# Nanobody substitutions against a Clostridium HPr protein

The target is an HPr family phosphocarrier protein from Clostridium.

Target sequence: MIQNYVKINNKTGIHAIPATMITKVAREFEARISMFKSTDYCNACVSTDILSMNLVHGDELLLVAEGYDELQAIEEMKKLIESDFGI

Starting nanobody, numbered sequentially along the chain: QVQLQESGGGLVQAGDSLRLSCAASGRTSSIIVMGWFRQAPGKEREFVAASVLNTYYADSVKGRFTISRNNAKNTVYLQMNSLKPEDTAVYYCVAAEPRYGGSMERPSGYDYWGQGTQVTVSS

Folding the sequences together gives this model.
């Protein structure tokens, strides 16, 4: 089980399109991926739960991954979440 | 599929310390969050502390209680210092597999609950 901090750099935050992109990438890994904003959390594979987190520009999250590919999962998820999502 | 067993409760005097332990058994590889709730007589279950790799505390216990975790043993500990009569409660070990969204501060955020251990702090 490993963790890393990520920051929402996308100016419009995590709306439906970024949330869908997050779930698509998260589902490519065997590792279980959770995202924490303070004590609130979601499963990175569930887009409606991501949307319920109300993630906005400047928010910092803790990513947690557990599984045999957890290192690759954290690296790819951090890269995506900190991106502008190509929008 | 996961069983939680608490130990270390008892009767102490105000200002004393106690250490609670909780061992998880069964299909423990799916557990991400472990923590503690408490319930005093006539009150609702109250968040005490939680651990992922970071630690989280209720305001009422910050600086007095310390949660620690041994992931290799699937065990969580609660060191309770400077105990007060208002800390008297049944203490529950809790664990979560975050399959859906939730909060570590709410009972609904946890999939597994121990049977509880009584802590009584006399003045």
């Amino acid at each position: 089980m490993i963790q890393n901090y990520v920051k929402i750099n996308n100016k419009t935050g995590i709306h439906a399109i970024p949330a869908t992109m997050i779930t698509k990438v998260a589902r490519e890994f065997e590792a279980r991926i959770s995202m924490f904003k303070s004590t609130d959390y979601c499963n990175a594979c569930v887009s409606t739960d991501i949307l319920s987190m109300n993630l906005v520009h400047g928010d910092e999250l803790l990513l947690v991954a557990e599984g045999y590919d957890e290192l690759q999962a954290i690296e790819e998820m951090k890269k995506l979440i900190e991106s502008d999502f190509g929008i | 599929q996961v069983q939680l067993q608490e130990s270390g409760g008892g009767l102490v005097q105000a200002g004393d310390s106690l250490r609670l332990s909780c061992a998880a058994s069964g299909r423990t590889s799916s557990i991400i969050v472990m923590g503690w709730f408490r319930q005093a007589p006539g009150k609702e279950r109250e968040f005490v502390a939680a651990s992922v790799l970071n630690t989280y505390y209720a305001d009422s216990v910050k600086g007095r209680f310390t949660i620690s975790r041994n992931n290799a043993k699937n065990t969580v500990y609660l060191q309770m210092n400077s105990l007060k009569p208002e800390d008297t409660a049944v203490y529950y070990c809790v664990a979560a597999e975050p399959r859906y969204g939730g909060s570590m501060e709410r009972p609904s955020g946890y999939d597994y609950w121990g049977q509880g251990t009584q802590v009584t702090v006399s003045s």

All structures and binding effects here are computed, not measured.

## 1. L53D and G102N

L53D with G102N on the binder sends predicted binding sharply down from the starting design, our first baseline. In CDR2, L53 packs against target M1, I2 and Q3. Aspartate keeps Q3, touches L62 and hydrogen-bonds to Y5, but gives up M1 and I2, so a short acid may cover this patch poorly. In CDR3, N102 keeps the backbone hydrogen bond to target Y41 and adds packing there, while binder E105 loses its hydrogen bond to target T39.

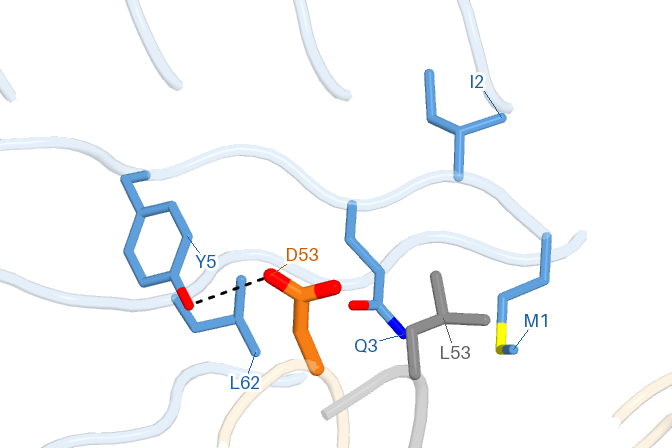
L53D near target M1, I2, Q3, Y5 and L62, with the old side chain gray, the new one orange and target residues blue. Each close-up shows one of several predicted models, with close polar atoms joined by dashes; some don't hold up in repeat predictions, and the text doesn't count them.

## 2. G102N and E105R

The computed verdict on G102N with E105R is a large setback. In the baseline, G102 pairs backbone to backbone with target Y41, and E105 packs against and hydrogen-bonds to target T39. Arginine reverses the charge at 105, but the mutant finds no reliable pose, so neither substitution can be singled out.

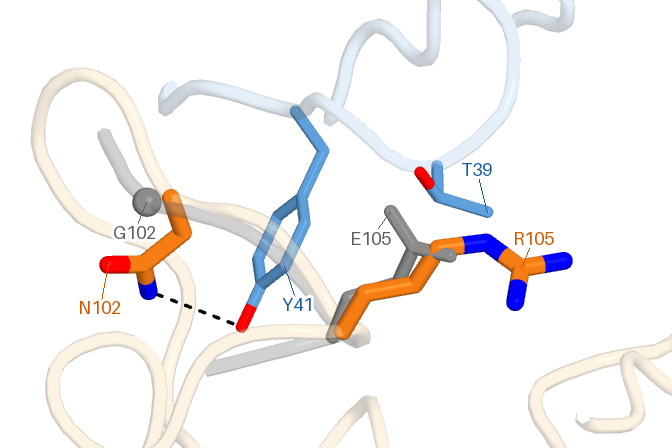
G102N and E105R beside target T39 and Y41.

## 3. E97S, R99L, G102N and E105R

The mutant carrying E97S, R99L, G102N and E105R loses predicted affinity. S97, like the glutamate, only grazes target R32. L99 removes a positive charge near that arginine and keeps the backbone hydrogen bond to target N43, and N102 adds packing on target Y41. R105 still rests on target T39 but no longer hydrogen-bonds to it, which may be part of the cost.

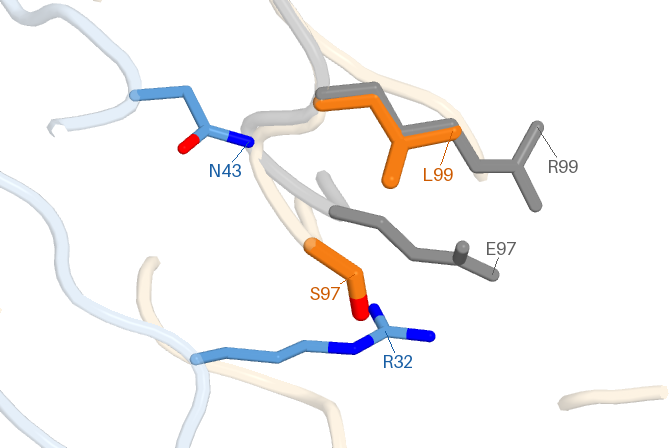
R99L and E97S with target R32 and N43.

## 4. G102W, S103T and M104L

With G102W, S103T and M104L, modelled binding falls far below the baseline, and no pose is trustworthy. The original stretch runs along target T39, D40 and Y41: G102 and M104 make backbone hydrogen bonds, S103 bonds to D40, and the methionine packs on F36, T39 and Y41. Bulkier or branched side chains may disturb this close pairing.

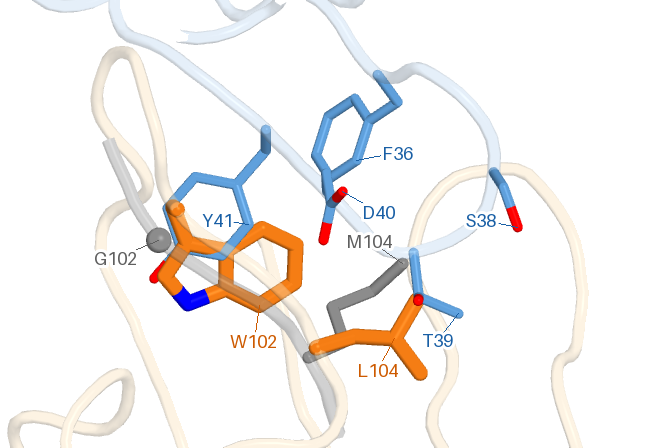
M104L and G102W, laid onto the baseline pose, near target F36, T39, D40 and Y41.

## 5. Y100Q, S103L, E105L and G109E

Y100Q, S103L, E105L and G109E add up to a major predicted setback. Y100 only brushes the target, but S103, E105 and the G109 backbone hydrogen-bond to target D40, T39 and Y41 respectively. Leucine side chains cannot form such bonds, a plausible liability, although the mutant's placement is too uncertain to confirm it.

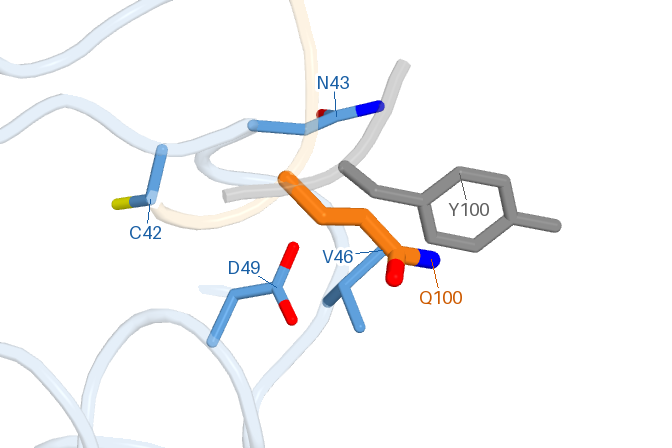
Y100Q near target C42, N43, V46 and D49.

## 6. I32R, L53Y, Y56L and G109W

The I32R, L53Y, Y56L and G109W mutant is expected to lose much of its affinity. Binder I32, in CDR1, normally packs on target M1, F36 and E66, while L53 covers the target's N-terminus, Y56 rests on T39 and G109 bonds to Y41. All three binder loops change at once, and without a dependable pose the cause stays open.

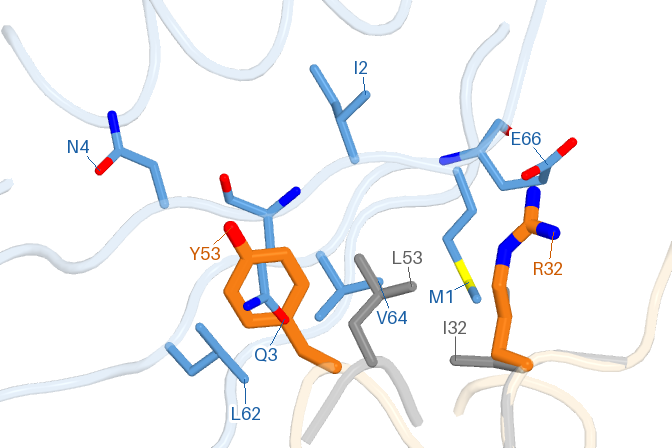
L53Y and I32R, overlaid on the baseline pose, near target M1, Q3, L62, V64 and E66.

## 7. S29L, Y56T, E97W and R99Y

S29L, Y56T, E97W and R99Y take predicted binding steeply down. L29 loses serine's faint touch on target E66, and T56 still packs on T39. W97 gains packing on target R32 and E66, while Y99 trades like-charge repulsion for a hydrogen bond to R32. These contacts look favorable and do not explain the loss.

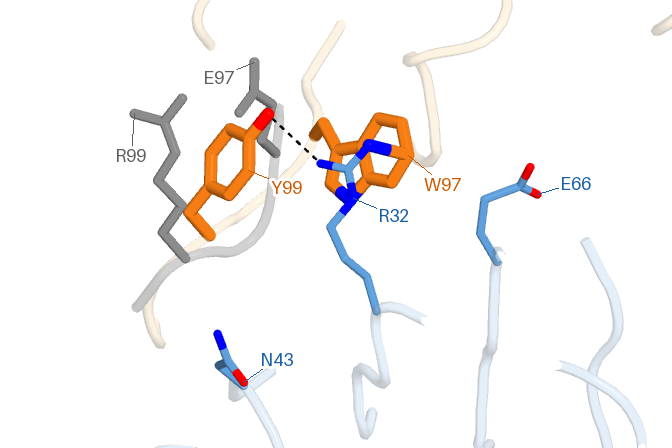
R99Y and E97W with target R32, N43 and E66.

## 8. T55E, G101F, G102N and S103G

For T55E, G101F, G102N and S103G, the prediction is a severe setback with no settled pose. T55 has no lasting contact to lose, but the G101 backbone hydrogen-bonds to D49 in a target helix, and G102 and S103 bond to target Y41 and D40. Glycine allows backbone angles that other residues resist, so replacing both glycines may reshape the loop.

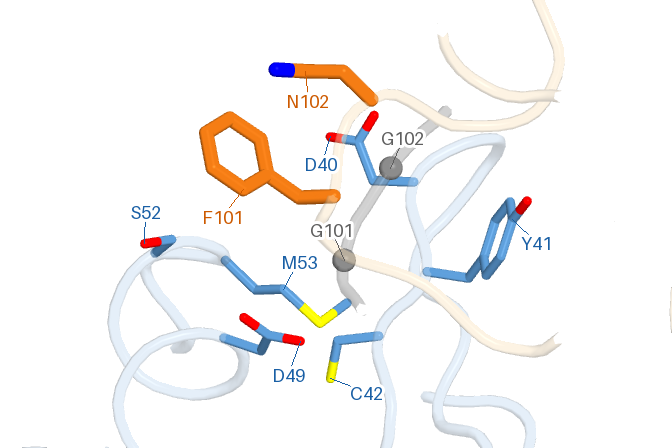
G101F and G102N near target D40, Y41, C42 and D49.

## 9. I32Y and Y100Q

The I32Y and Y100Q mutant loses a great deal of predicted affinity and cannot be placed reliably. Tyrosine may be too large for the space that I32 fills against target M1, F36 and E66. Y100 makes only glancing contact with target Y41, N43 and D49, but its replacement could also contribute.

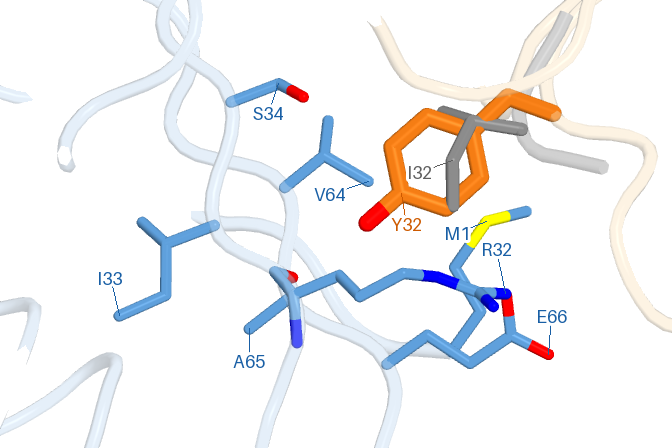
I32Y among target M1, S34, V64 and E66.

## 10. V52I and Y100R

V52I with Y100R moves predicted binding up. In CDR2, I52 keeps valine's packing on target F36 but loses V64. In CDR3, R100 replaces a marginal tyrosine, packs on target V46 and D49, and forms a salt bridge with D49. That charge pair is the likelier source of the gain, though the substitutions arrive together. Both enter the new baseline.

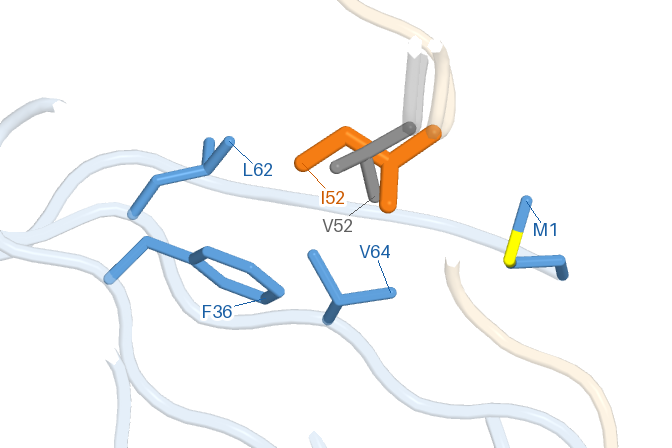
V52I with target M1, F36, L62 and V64.

## 11. L53I and E97Q

L53I with E97Q is a predicted setback. Isoleucine branches closer to the backbone than leucine, and here it reaches target Q3 but no longer M1 or I2. Q97 loses its light contact with target R32. Binder Y56 gains target S38, but binder I32 loses E66, and the hydrogen bonds from N54 to target Q3 and from P98 to target N43 disappear. Small substitutions seem able to loosen several loops.

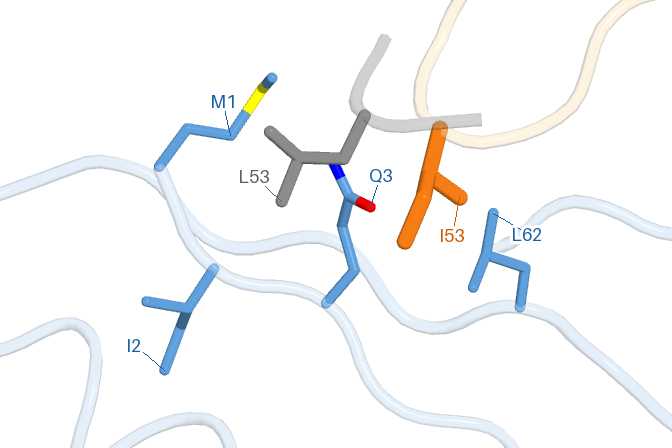
L53I near target M1, I2, Q3 and L62.

## 12. L53M, G101H and G102F

The mutant with L53M, G101H and G102F is computed to bind far more weakly. Methionine is a mild replacement for the leucine on the target's N-terminus. The two rings are more drastic, occupying positions whose backbones bond to target D49 and Y41. Crowding is possible, but no credible pose emerges to show it.

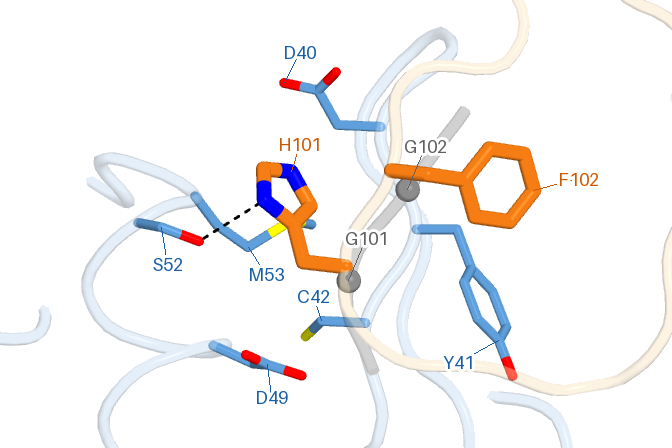
G101H and G102F near target D40, Y41, D49 and M53.

## 13. S30W, I32V, V33I and L53F

With S30W, I32V, V33I and L53F, predicted binding rises. S30 only skims target R32, whereas W30 packs on both R32 and E66, whose long side chains offer surface to a flat ring. Binder V32 keeps target M1 and F36 and exchanges E66 for V64. Binder I33 extends from target F36 to Y41, and F53 adds V64 to leucine's contacts.

Binder Y56 also gains target S38, while N54 and S103 lose their hydrogen bonds to target Q3 and D40. Broader packing across the target's sheet probably outweighs those losses. All four substitutions are carried forward.

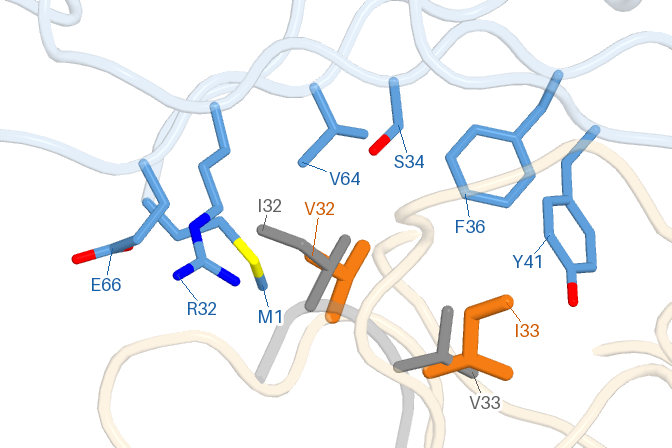
I32V and V33I against target M1, F36, Y41, V64 and E66.

## 14. G101R, G102T and Y110F

G101R, G102T and Y110F make for a large predicted setback. R101 keeps the backbone bond to target D49 and gains broad packing, a salt bridge with D40 and a hydrogen bond to S52. T102 adds packing on target Y41, which F110, like the tyrosine, hardly reaches. Binder S103 regains its bond to target D40, and R99 loses its bond to N43. The contacts do little to explain so large a drop, and strain from replacing the glycines is only a guess.

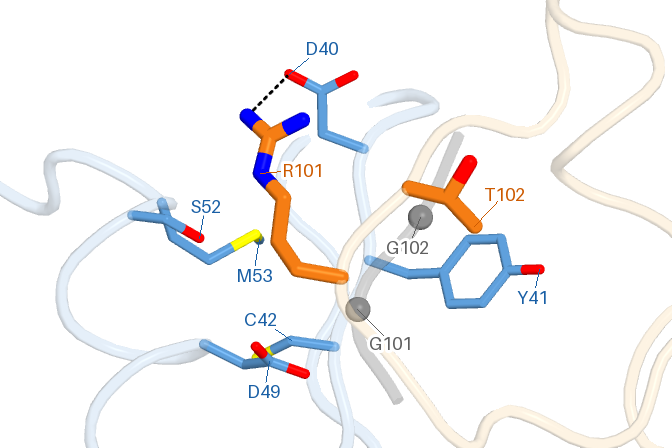
G101R and G102T with target D40, Y41, D49, S52 and M53.

## 15. I33Y, P98Y, R99V and R100H

The I33Y, P98Y, R99V and R100H mutant loses predicted affinity heavily. Binder Y33 adds a hydrogen bond to target Y41, and V99 removes the like charge near target R32. However, Y98 packs on R32 in place of proline's S34 and Y41, and H100 forfeits the salt bridge with target D49. Binder V32 and I52 also shed packing. These losses plausibly outweigh the new hydrogen bonds, including those from binder S29 and S103.

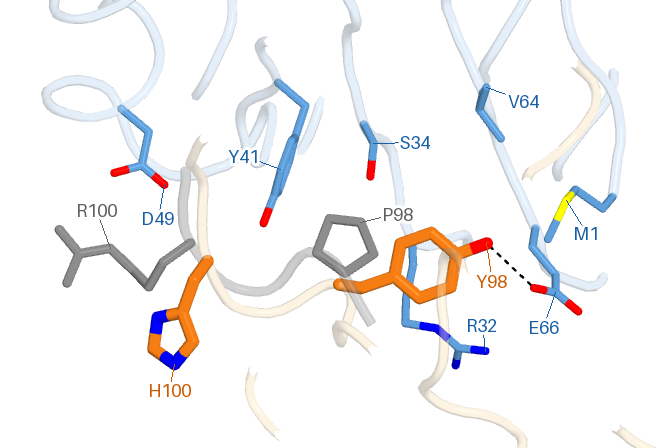
P98Y and R100H near target R32, S34, Y41 and D49.

## 16. I52V and G102N

I52V with G102N leaves predicted binding about level, and the baseline stays. V52 keeps target F36 but loses the L62 contact that isoleucine makes in this baseline. N102 preserves the backbone bond to target Y41 and adds packing. Unless the effects cancel, both are tolerated, which suggests that G102N alone does not account for the earlier losses.

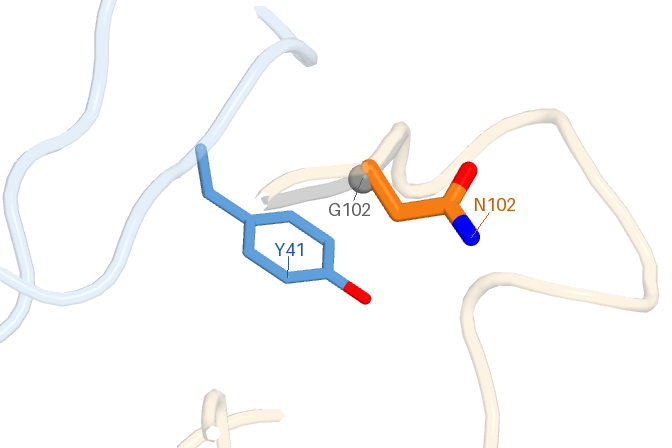
G102N beside target Y41.

## 17. S29T, P98L and G102N

The modelled result of S29T, P98L and G102N is a deep setback. T29 remains marginal at target E66, and N102 behaves as before. L98 packs on target F36 and Y41 but loses proline's S34 contact and backbone bond to N43, while binder V32 loses target F36 and V64. Proline's compact, rigid ring may help seat CDR3 alongside CDR1.

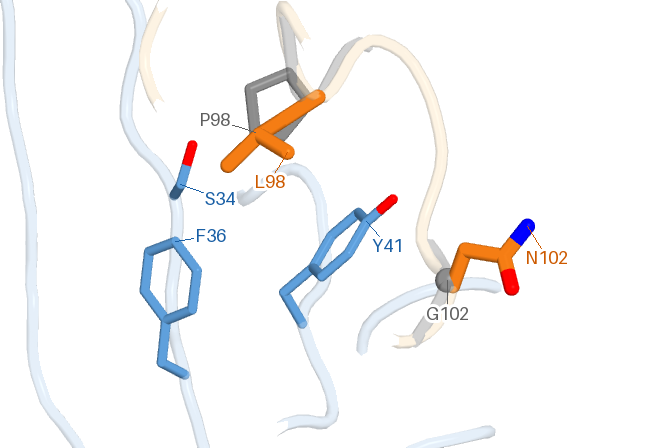
P98L and G102N with target S34, F36 and Y41.

## 18. W30S, Y56F, R100P and G102N

The W30S, Y56F, R100P and G102N mutant is predicted to lose substantial affinity, and its pose is unresolved. It removes the tryptophan that packs on target R32 and E66, the arginine that pairs with D49, and the hydroxyl of the tyrosine lying on S38 and T39. Proline also constrains the CDR3 backbone. Any of these could matter.

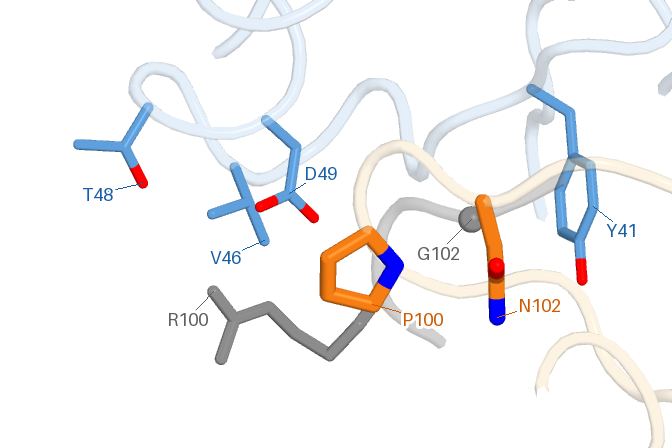
R100P and G102N near target Y41, V46, T48 and D49.

## 19. F53R, R99D and G102N

F53R, R99D and G102N raise predicted binding above the baseline. D99 turns repulsion from target R32 into a salt bridge and keeps the backbone bond to N43, an attraction that the uncharged replacements at 99 could not offer. R53 leaves the target's first three residues and V64 to pack on Y5 and L62, and N102 packs on Y41.

Binder W30 spreads onto target I33, S34 and V64. In exchange, binder E97 loses a salt bridge with target R32, P98 its bond to N43, and R100 its packing on V46. The charge reversal at 99 is an appealing explanation, but it is not tested alone. All three substitutions are kept.

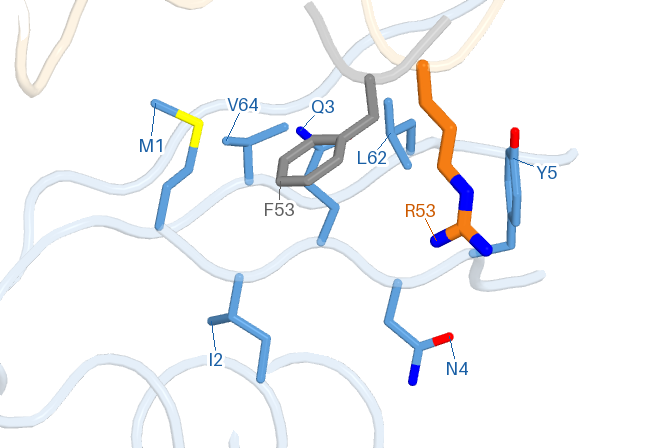
F53R near target M1, Q3, Y5, L62 and V64.

## What this target wants from a binder

Mutant 19 is the best design overall, with a confidently modelled interface and far stronger predicted binding than the start. It carries S30W, I32V, V33I, V52I, L53R, R99D, Y100R and G102N.

Final sequence: QVQLQESGGGLVQAGDSLRLSCAASGRTSWIVIMGWFRQAPGKEREFVAASIRNTYYADSVKGRFTISRNNAKNTVYLQMNSLKPEDTAVYYCVAAEPDRGNSMERPSGYDYWGQGTQVTVSS

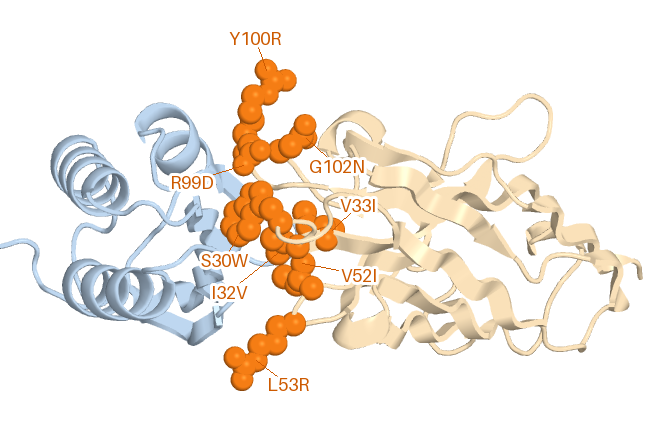
The final complex, with the target pale blue, the binder pale orange and side chains that differ from the start as orange spheres.

The predictions favor nonpolar cover over the target's sheet, especially F36, Y41 and V64. Binder V32, I33, I52, P98 and M104 gather around target F36, and a large ring at binder position 30 spans the strands bearing target R32 and E66. Position 53 is more permissive, since phenylalanine and arginine both appear in improved mutants, on different patches.

They also favor keeping CDR3 paired with the target's edge, through backbone bonds from binder 102 and 104 to target Y41 and T39, and from 99 and 101 to N43 and D49. Glycine at 101, glycine or asparagine at 102, and glutamate at 105 fit this arrangement. Complementary charge appears useful: an acid at 99 faces target R32, and arginine at 100 pairs with D49 when introduced, although it is not a clear contact in the final model.

The predictions argue against replacing P98 or G101, against bulky residues at binder 32 and 102, and against losing the hydrogen bond from E105 to target T39. These cautions come from combined substitutions, so each is tentative. Extra contacts alone are a poor guide, as several mutants gain them and still lose predicted affinity.